# Nanobody mutations at a MazG-like interface

The target was an archaeal protein annotated as "NTP pyrophosphohydrolase MazG putative catalytic core domain-containing protein".

Target sequence: MVRNEREIKELKEELLKITGFIADFGTDREFNDEDVKFSTDVTDALSWVLEEISTEHFRSNAYLNIANLKKLAEKIEKRTGRKLEDYE

Starting nanobody, numbered sequentially along its chain: QVQLVESGGGLVQPGGSLRLSCVDSRSSSRKYPGNWYRQAPGKERELVAALNYYGNTNYADSVKGRFTISRDNAKNTVYLQMRDLKPEDTAVYYCNLGTFRYPYDSPWGQGTQVTVSS

This is the structural model for those sequences.
């Protein structure tokens, strides 16, 4: 069971209104608040669910930085000898 | 009023380079995200390059390795550097710069014509 489209749109709109207000009128310190950053990532994911962003586009470095996650994993592999492919 | 101004297009020979610019004349809003599209005659508009909030990029397969999107926050400008241009790159190029309030609902500008002729 998943949340219906109306609920998703309502949360997205609420977040965009608040983060938009902060982006338009806030100081750099207010805009760089970690909750603003998290809320922006949430609205991007919700936009993907609503099909405003294609899956190919969302999985790219432009929205979801899988390449950097893989680089971090490679750094761990080199340091520890553990392998990501073996991790369950 | 016009919000986005594309510039830098022109006529260029195959293998040539151009740098397109996209400036938002509203000046006061922080931008999110920066995207370039193009539309050739008789075709639908297609995404060419995208630049997200964190500075990460995505490109259409047809331009990957040849085009580079970037942003100058001090000038409120997004660029598309095009290299190794081909006749199939001929199109009107549009930028789209969302705001954090309306990230995907930005109006279209006039575009800038790029023509690559042999």
């Amino acid at each position: 069971m998943v949340r219906n489209e109306r609920e998703i749109k309502e949360l997205k709109e609420e977040l965009l209104k608040i983060t938009g207000f902060i982006a338009d009128f806030g100081t750099d310190r207010e805009f760089n608040d970690e909750d603003v950053k998290f809320s922006t990532d949430v609205t991007d994911a919700l936009s993907w669910v609503l099909e405003e962003i294609s899956t190919e586009h969302f999985r790219s470095n432009a929205y979801l930085n899988i390449a950097n996650l893989k680089k971090l994993a490679e750094k761990i592999e080199k340091r520890t000898g553990r392998k990501l492919e073996d991790y369950e | 009023q016009v919000q986005l101004v594309e510039s830098g297009g022109g006529l260029v020979q195959p293998g040539g380079s151009l740098r397109l610019s996209c400036v938002d004349s509203r000046s006061s809003s922080r931008k999110y995200p920066g995207n370039w599209y193009r539309q050739a005659p008789g075709k639908e508009r297609e995404l060419v390059a995208a630049l997200n909030y964190y500075g990460n990029t995505n490109y259409a397969d047809s331009v990957k390795g040849r085009f580079t999107i970037s942003r100058d926050n001090a000038k409120n400008t997004v660029y598309l550097q095009m290299r190794d241009l081909k006749p199939e790159d001929t199109a009107v190029y549009y930028c789209n710069l969302g705001t954090f309030r309306y990230p995907y609902d930005s109006p279209w500008g006039q575009g800038t014509q790029v023509t690559v002729s042999s």

All complexes were computer models, and the binding outcomes drawn from them are predictions rather than measurements.

## Tyr104Arg

Tyr104Arg, in the binder's CDR3, was predicted to weaken binding. The tyrosine had hydrogen-bonded to target Asp44 and packed against Ser47, Ile53 and Tyr63. The arginine candidate could not be placed reliably, perhaps because a flexible, charged chain is a poor substitute for a ring beside Ile53. The starting design remained the running best.

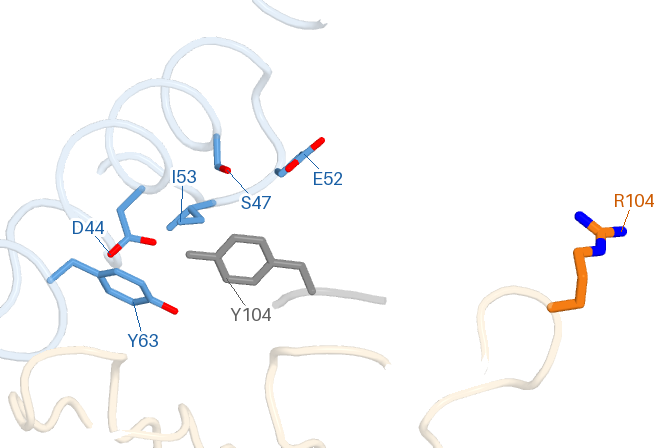
Tyr104Arg overlaid on the earlier pose near Asp44, Ser47, Ile53 and Tyr63, with the old side chain gray, the new one orange and target residues blue. Here and below, any dashes link polar atoms that lie close in one sampled model; some don't hold up in repeat predictions, and the text doesn't count them.

## Pro103Asn

Predicted affinity was lower with Pro103Asn, and the mutation was dropped. This CDR3 proline had rested against target Leu16, whereas the asparagine candidate had no dependable pose. A polar amide may suit the leucine less well, and losing proline may also have loosened the loop.

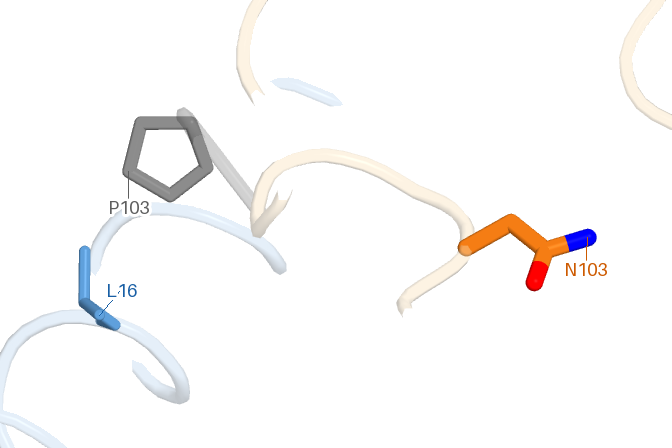
Pro103Asn overlaid on the earlier pose beside target Leu16.

## Pro33Met and Tyr54Glu

The candidate with Pro33Met and Tyr54Glu was expected to be a much stronger binder and became the running best. In CDR1, the longer methionine packed against target Tyr63, which proline had only grazed. In CDR2, glutamate exchanged the tyrosine's hydrogen bond and packing with target Asp41 for a salt bridge and packing with Lys37.

Elsewhere, binder Ser29 and Asn58 gained hydrogen bonds to target Asp24 and His57, respectively, while binder Asn52 stopped packing against Ala62, and Tyr104 against Tyr63. Better filling and charge pairing were both plausible causes, but neither mutation was tested alone.

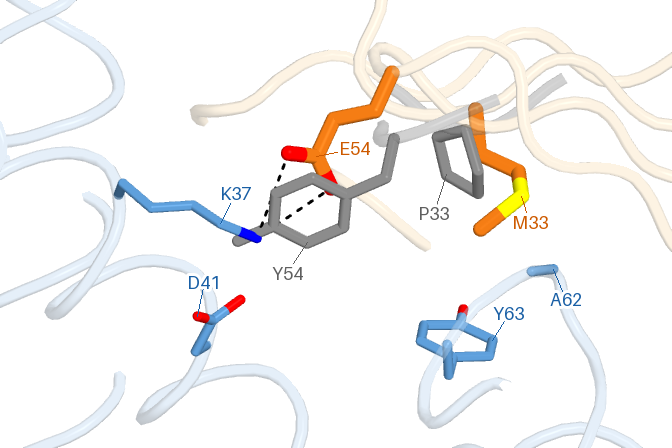
Pro33Met and Tyr54Glu with target Lys37, Asp41, Ala62 and Tyr63.

## Tyr32Leu and Phe100Asn

Together, Tyr32Leu and Phe100Asn were computed to be highly unfavorable and were discarded. Binder Tyr32 had packed against target Thr40 and Asp44, hydrogen-bonding to the latter, and Phe100 had lain against Ala23, Phe31 and Thr40. No credible pose emerged. Leucine cannot supply that hydrogen bond and asparagine offers little nonpolar surface, so either could have contributed.

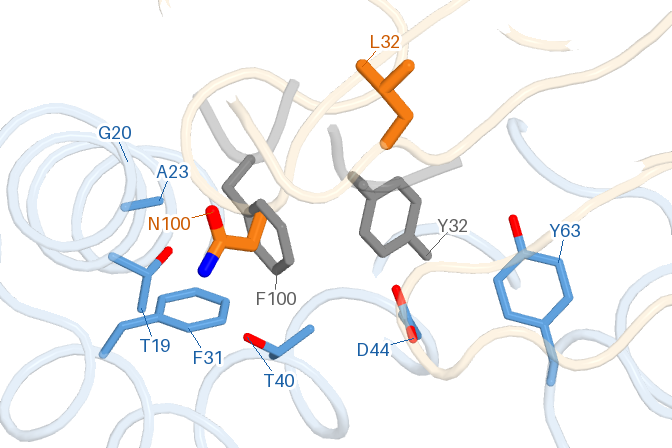
Tyr32Leu and Phe100Asn overlaid on the earlier pose near target Ala23, Phe31, Thr40 and Asp44.

## Tyr32Lys and Tyr104Phe

Tyr32Lys with Tyr104Phe was predicted to strengthen binding, giving a new running best. Lysine replaced the tyrosine's packing and hydrogen bond with a salt bridge to target Asp44. Binder Tyr104 had already lost its own hydrogen bond to Asp44, so its hydroxyl was probably dispensable. Phenylalanine kept the packing against Ser47 and Ile53 and added Glu52. The two contributions could not be separated.

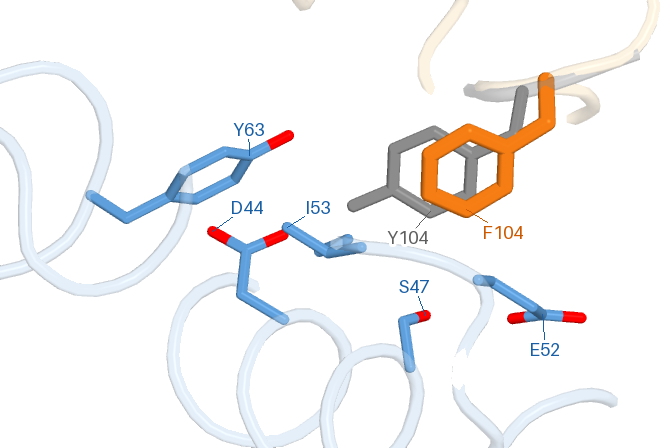
Tyr104Phe among target Asp44, Ser47, Glu52, Ile53 and Tyr63.

## Lys32Glu and Asn58Arg

Predicted affinity was far lower with Lys32Glu and Asn58Arg, and neither was kept. The complex could not be modeled with confidence. Glutamate would put a negative charge where lysine had paired with target Asp44. In CDR2, the bulkier arginine may have disrupted the hydrogen bonds and packing that asparagine made with target His57 and Ser60.

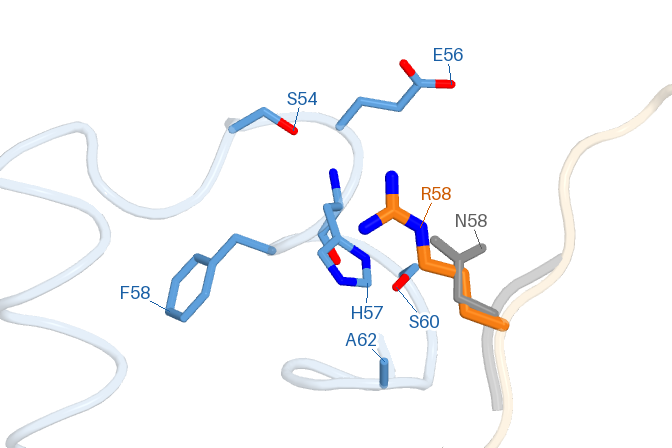
Asn58Arg overlaid on the earlier pose near target His57, Ser60 and Ala62.

## Tyr53Ile and Phe100Arg

Combining Tyr53Ile and Phe100Arg was predicted to be very harmful, so the running best stood. Both original rings had packed against target Phe31 and Thr40, with Phe100 also reaching Ala23. The candidate's placement was uncertain, but a smaller branched residue and a charged one would probably cover this largely nonpolar patch poorly.

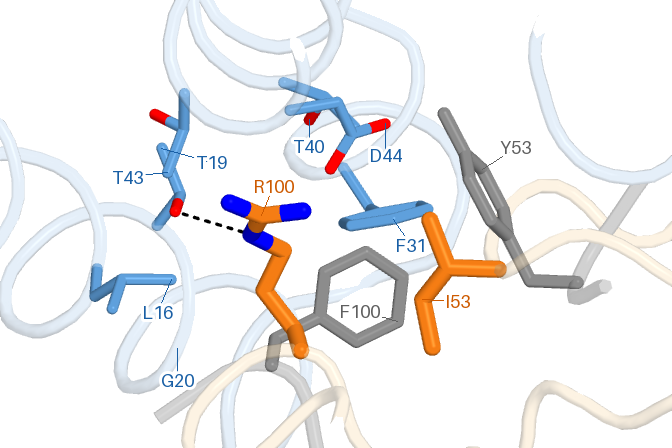
Tyr53Ile and Phe100Arg near target Thr19, Gly20, Phe31 and Thr40.

## Arg30Ile and Arg101Lys

The candidate carrying Arg30Ile and Arg101Lys was expected to be a much weaker binder and was set aside. In CDR1, Arg30 had formed a salt bridge with target Asp28, hydrogen-bonded to the backbone of Ala23 and Gly26, and packed against Ala23 and Phe31. Isoleucine retained only the Phe31 contact.

In CDR3, Arg101 had paired with target Glu13 and lain against Lys17, whereas lysine merely brushed Leu16 and Gly20. A new hydrogen bond from binder Lys32 to target Thr43 apparently could not offset these losses.

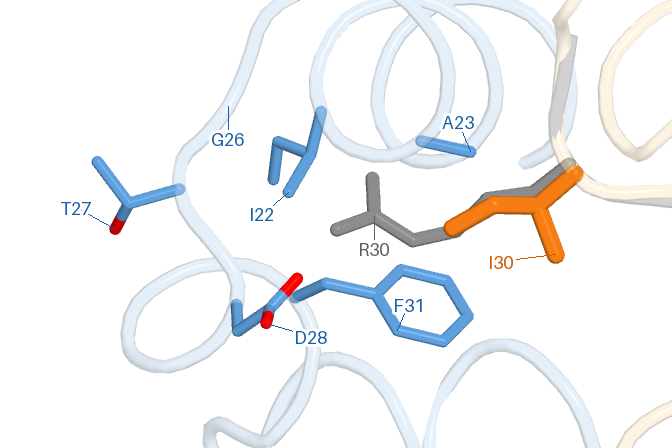
Arg30Ile with target Ala23, Gly26, Asp28 and Phe31.

## Ala50Asn and Arg101His

Ala50Asn and Arg101His were jointly predicted to weaken binding greatly and were not retained. No reliable pose was found. Histidine, shorter than arginine and usually neutral, was unlikely to preserve the salt bridge to target Glu13. Binder Ala50, in CDR2, had scarcely touched target His57, so its contacts said little about the effect of asparagine.

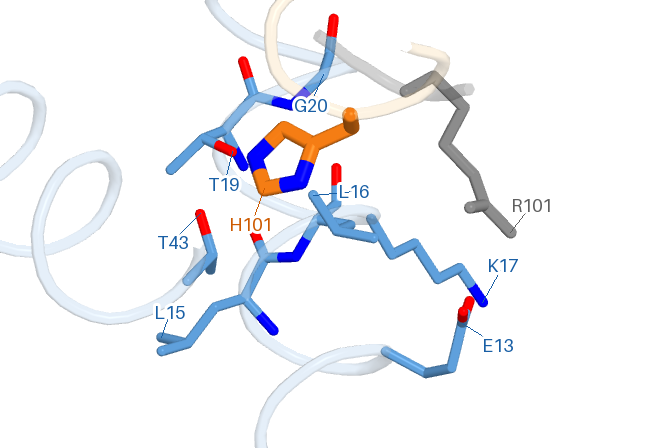
Arg101His overlaid on the earlier pose near target Glu13, Leu16 and Lys17.

## Ala50Pro and Phe100Gly

The pairing of Ala50Pro with Phe100Gly was computed to be strongly unfavorable, leaving the running best in place. The model did not settle on a trustworthy arrangement. Glycine removed the ring that had covered target Ala23, Phe31 and Thr40, and proline may have strained the binder's backbone near target His57.

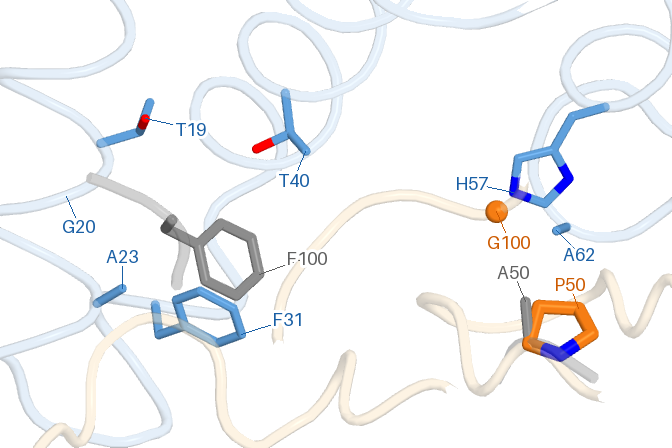
Ala50Pro and Phe100Gly overlaid on the earlier pose near target Ala23, Phe31, Thr40 and His57.

## Ser29Thr

Ser29Thr was predicted to be harmless but brought no clear gain, and serine was kept. Both side chains carry a hydroxyl, and both residues hydrogen-bonded from CDR1 to target Asp24. The extra methyl group seemed to matter little.

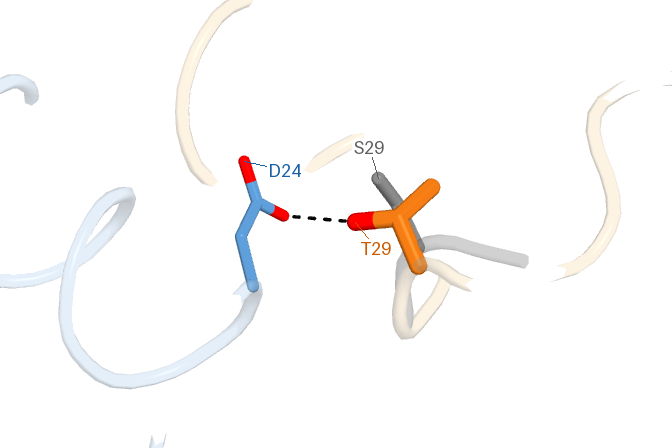
Ser29Thr beside target Asp24.

## Lys32Asp and Asn56His

With Lys32Asp and Asn56His, predicted affinity was much lower, and both were dropped. The binder's position was left in doubt. Like glutamate before it, aspartate would be expected to repel target Asp44. Binder Asn56 had packed against target Asn61, but any effect of the larger histidine could not be distinguished from the charge reversal.

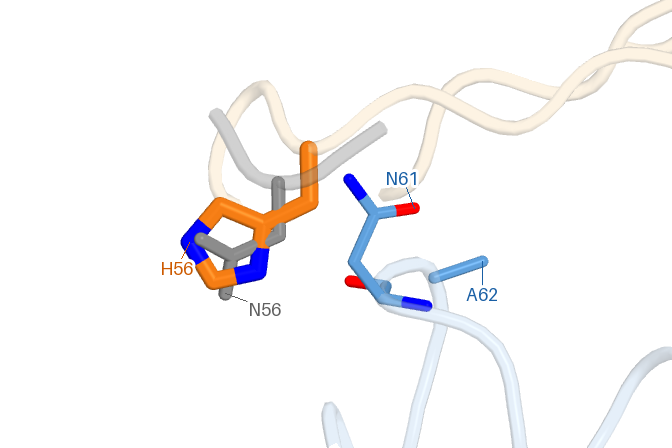
Asn56His near target Asn61 and Ala62.

## Gly98Glu

Gly98Glu was predicted to be helpful and was carried into the running best. The CDR3 glycine had made no persistent target contact, and glutamate only skimmed target Tyr63. Binder Met33, however, now packed against Ala62 as well as Tyr63. The benefit may have been indirect, through a steadier loop or a better-seated methionine, since glutamate's own contact hardly explained it.

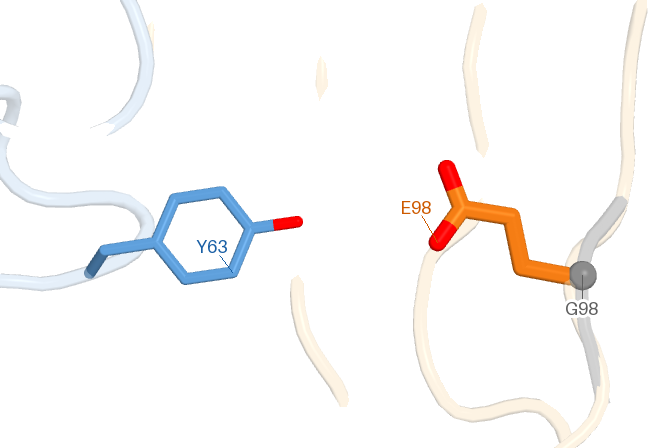
Gly98Glu beside target Tyr63.

## Thr57Gly and Arg101Lys

The candidate with Thr57Gly and Arg101Lys was expected to be a weaker binder and was not pursued. CDR2 position 57 made only marginal contact with target Asn61 and Ala62 before and after. Lysine again missed Glu13, lightly touching Leu16, Lys17 and Gly20. This suggested that positive charge alone could not replace arginine's reach and geometry, although glycine's flexibility may also have mattered.

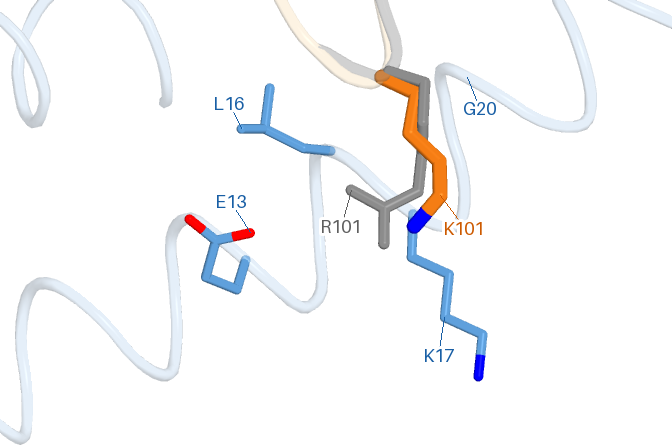
Arg101Lys with target Glu13, Leu16, Lys17 and Gly20.

## Arg101Gln and Phe104Lys

Arg101Gln plus Phe104Lys was predicted to weaken binding sharply, and the running best was unchanged. No convincing pose was obtained. Neutral glutamine cannot form a salt bridge with target Glu13, and lysine lacks the flat face that had packed against Ser47, Glu52 and Ile53.

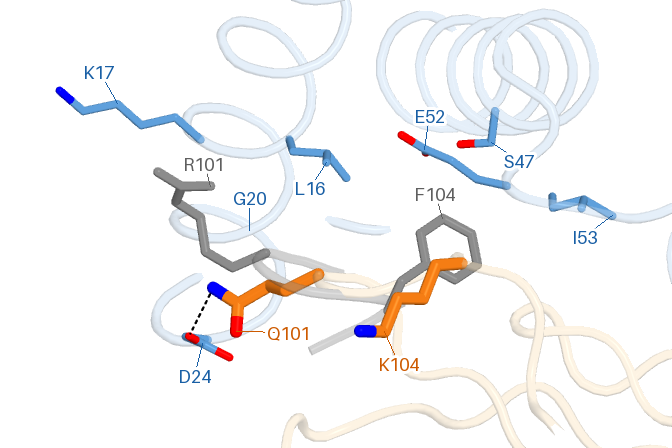
Arg101Gln and Phe104Lys near target Leu16, Lys17, Ser47, Glu52 and Ile53.

## Phe100Ile

On its own, Phe100Ile was computed to be highly unfavorable and was discarded. Isoleucine kept contact with target Ala23 and Phe31 and added Thr19 and Gly20, but lost Thr40. Binder Arg30 also stopped packing against Ala23. Because isoleucine is itself hydrophobic, the result suggested that the site depended on the ring's size and shape.

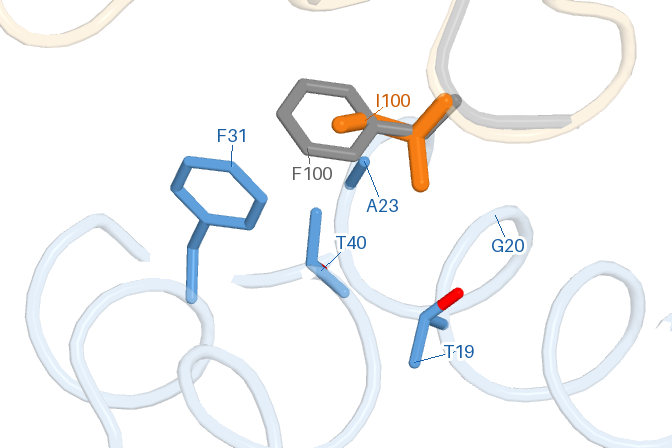
Phe100Ile among target Thr19, Gly20, Ala23, Phe31 and Thr40.

## Arg30Thr and Phe104Trp

Predicted affinity was far lower for Arg30Thr with Phe104Trp, and neither was adopted. The candidate lacked a well-defined pose. Short, neutral threonine was unlikely to reproduce arginine's links to target Asp28 and the nearby backbone. Tryptophan may have crowded Ser47, Glu52 and Ile53, but it was not tested alone.

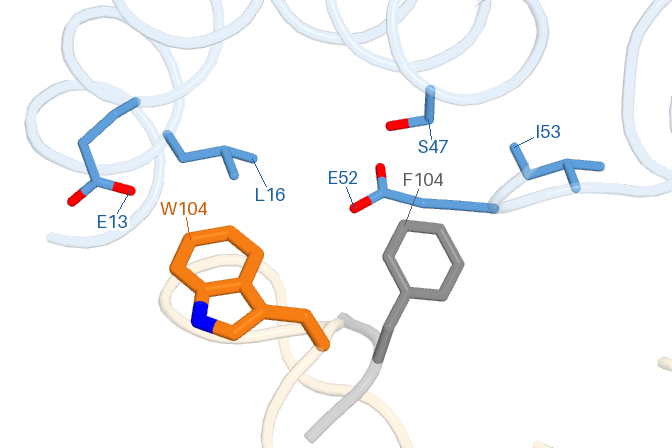
Phe104Trp overlaid on the earlier pose near target Ser47, Glu52 and Ile53.

## Glu98Asn and Arg101Tyr

Glu98Asn and Arg101Tyr together were predicted to be very harmful and were left out. The modeled arrangement was unreliable. Tyrosine removed the charge that had paired with target Glu13, while asparagine may have undone the benefit of the glutamate beside Tyr63.

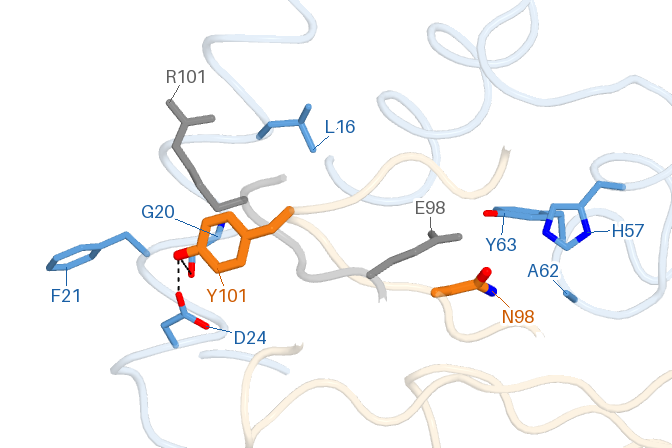
Glu98Asn and Arg101Tyr near target Leu16, Gly20, Asp24 and Tyr63.

## Arg101His and Phe104Tyr

The candidate with Arg101His and Phe104Tyr was expected to be a far weaker binder and did not replace the running best. Histidine lost the bridge to target Glu13 and the packing against Lys17, only grazing Leu16, Gly20 and Asp24. Tyrosine preserved the packing against Ser47, Glu52 and Ile53. The contacts therefore pointed toward position 101, without excluding a cost from the restored hydroxyl.

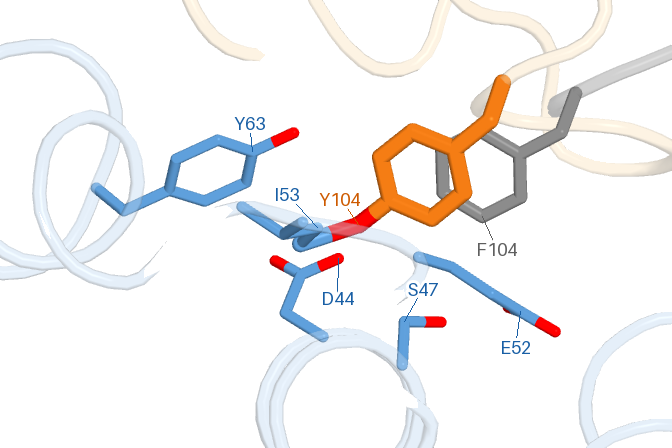
Phe104Tyr among target Asp44, Ser47, Glu52, Ile53 and Tyr63.

## Final design

The best design overall carried Tyr32Lys, Pro33Met, Tyr54Glu, Gly98Glu and Tyr104Phe. It was expected to be a much stronger binder than the starting nanobody, and its interface was modeled with confidence.

Final sequence: QVQLVESGGGLVQPGGSLRLSCVDSRSSSRKKMGNWYRQAPGKERELVAALNYEGNTNYADSVKGRFTISRDNAKNTVYLQMRDLKPEDTAVYYCNLETFRYPFDSPWGQGTQVTVSS

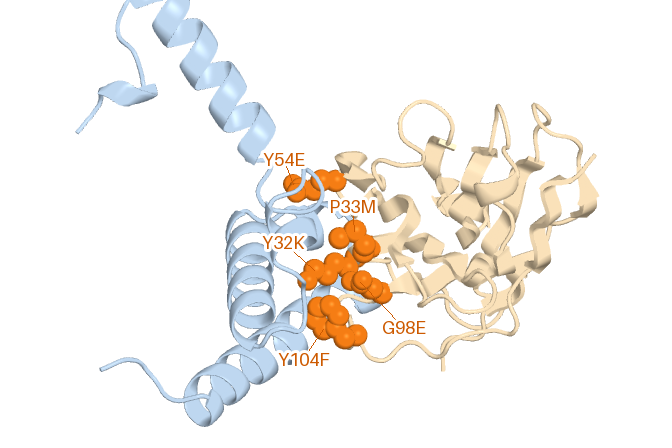
The final complex, with the target pale blue, the binder pale orange and side chains that differ from the start as orange spheres.

## What the predictions favored

The predictions favored complementary charges around aromatic packing. On the binder, this meant Arg30 for target Asp28 and the Ala23 and Gly26 backbone, Lys32 for Asp44, Glu54 for Lys37, and Arg101 for Glu13. Phe100 and Tyr53 covered target Phe31 and Thr40, Phe104 lay against Ser47, Glu52 and Ile53, and nonpolar Met33 and Pro103 met Tyr63 and Leu16, respectively. Glutamate was preferred to glycine at binder position 98, and either serine or threonine served at 29. Binder Leu47, Asn52, Asn56 and Asn58 completed the interface along target residues 57 to 62.

Single mutations argued against isoleucine at binder position 100, asparagine at 103 and arginine at 104. Paired mutations, which leave individual effects less certain, also argued against an acid at 32, any tested replacement of Arg30 or Arg101, even lysine at 101, and loss of the rings at 53, 100 or 104.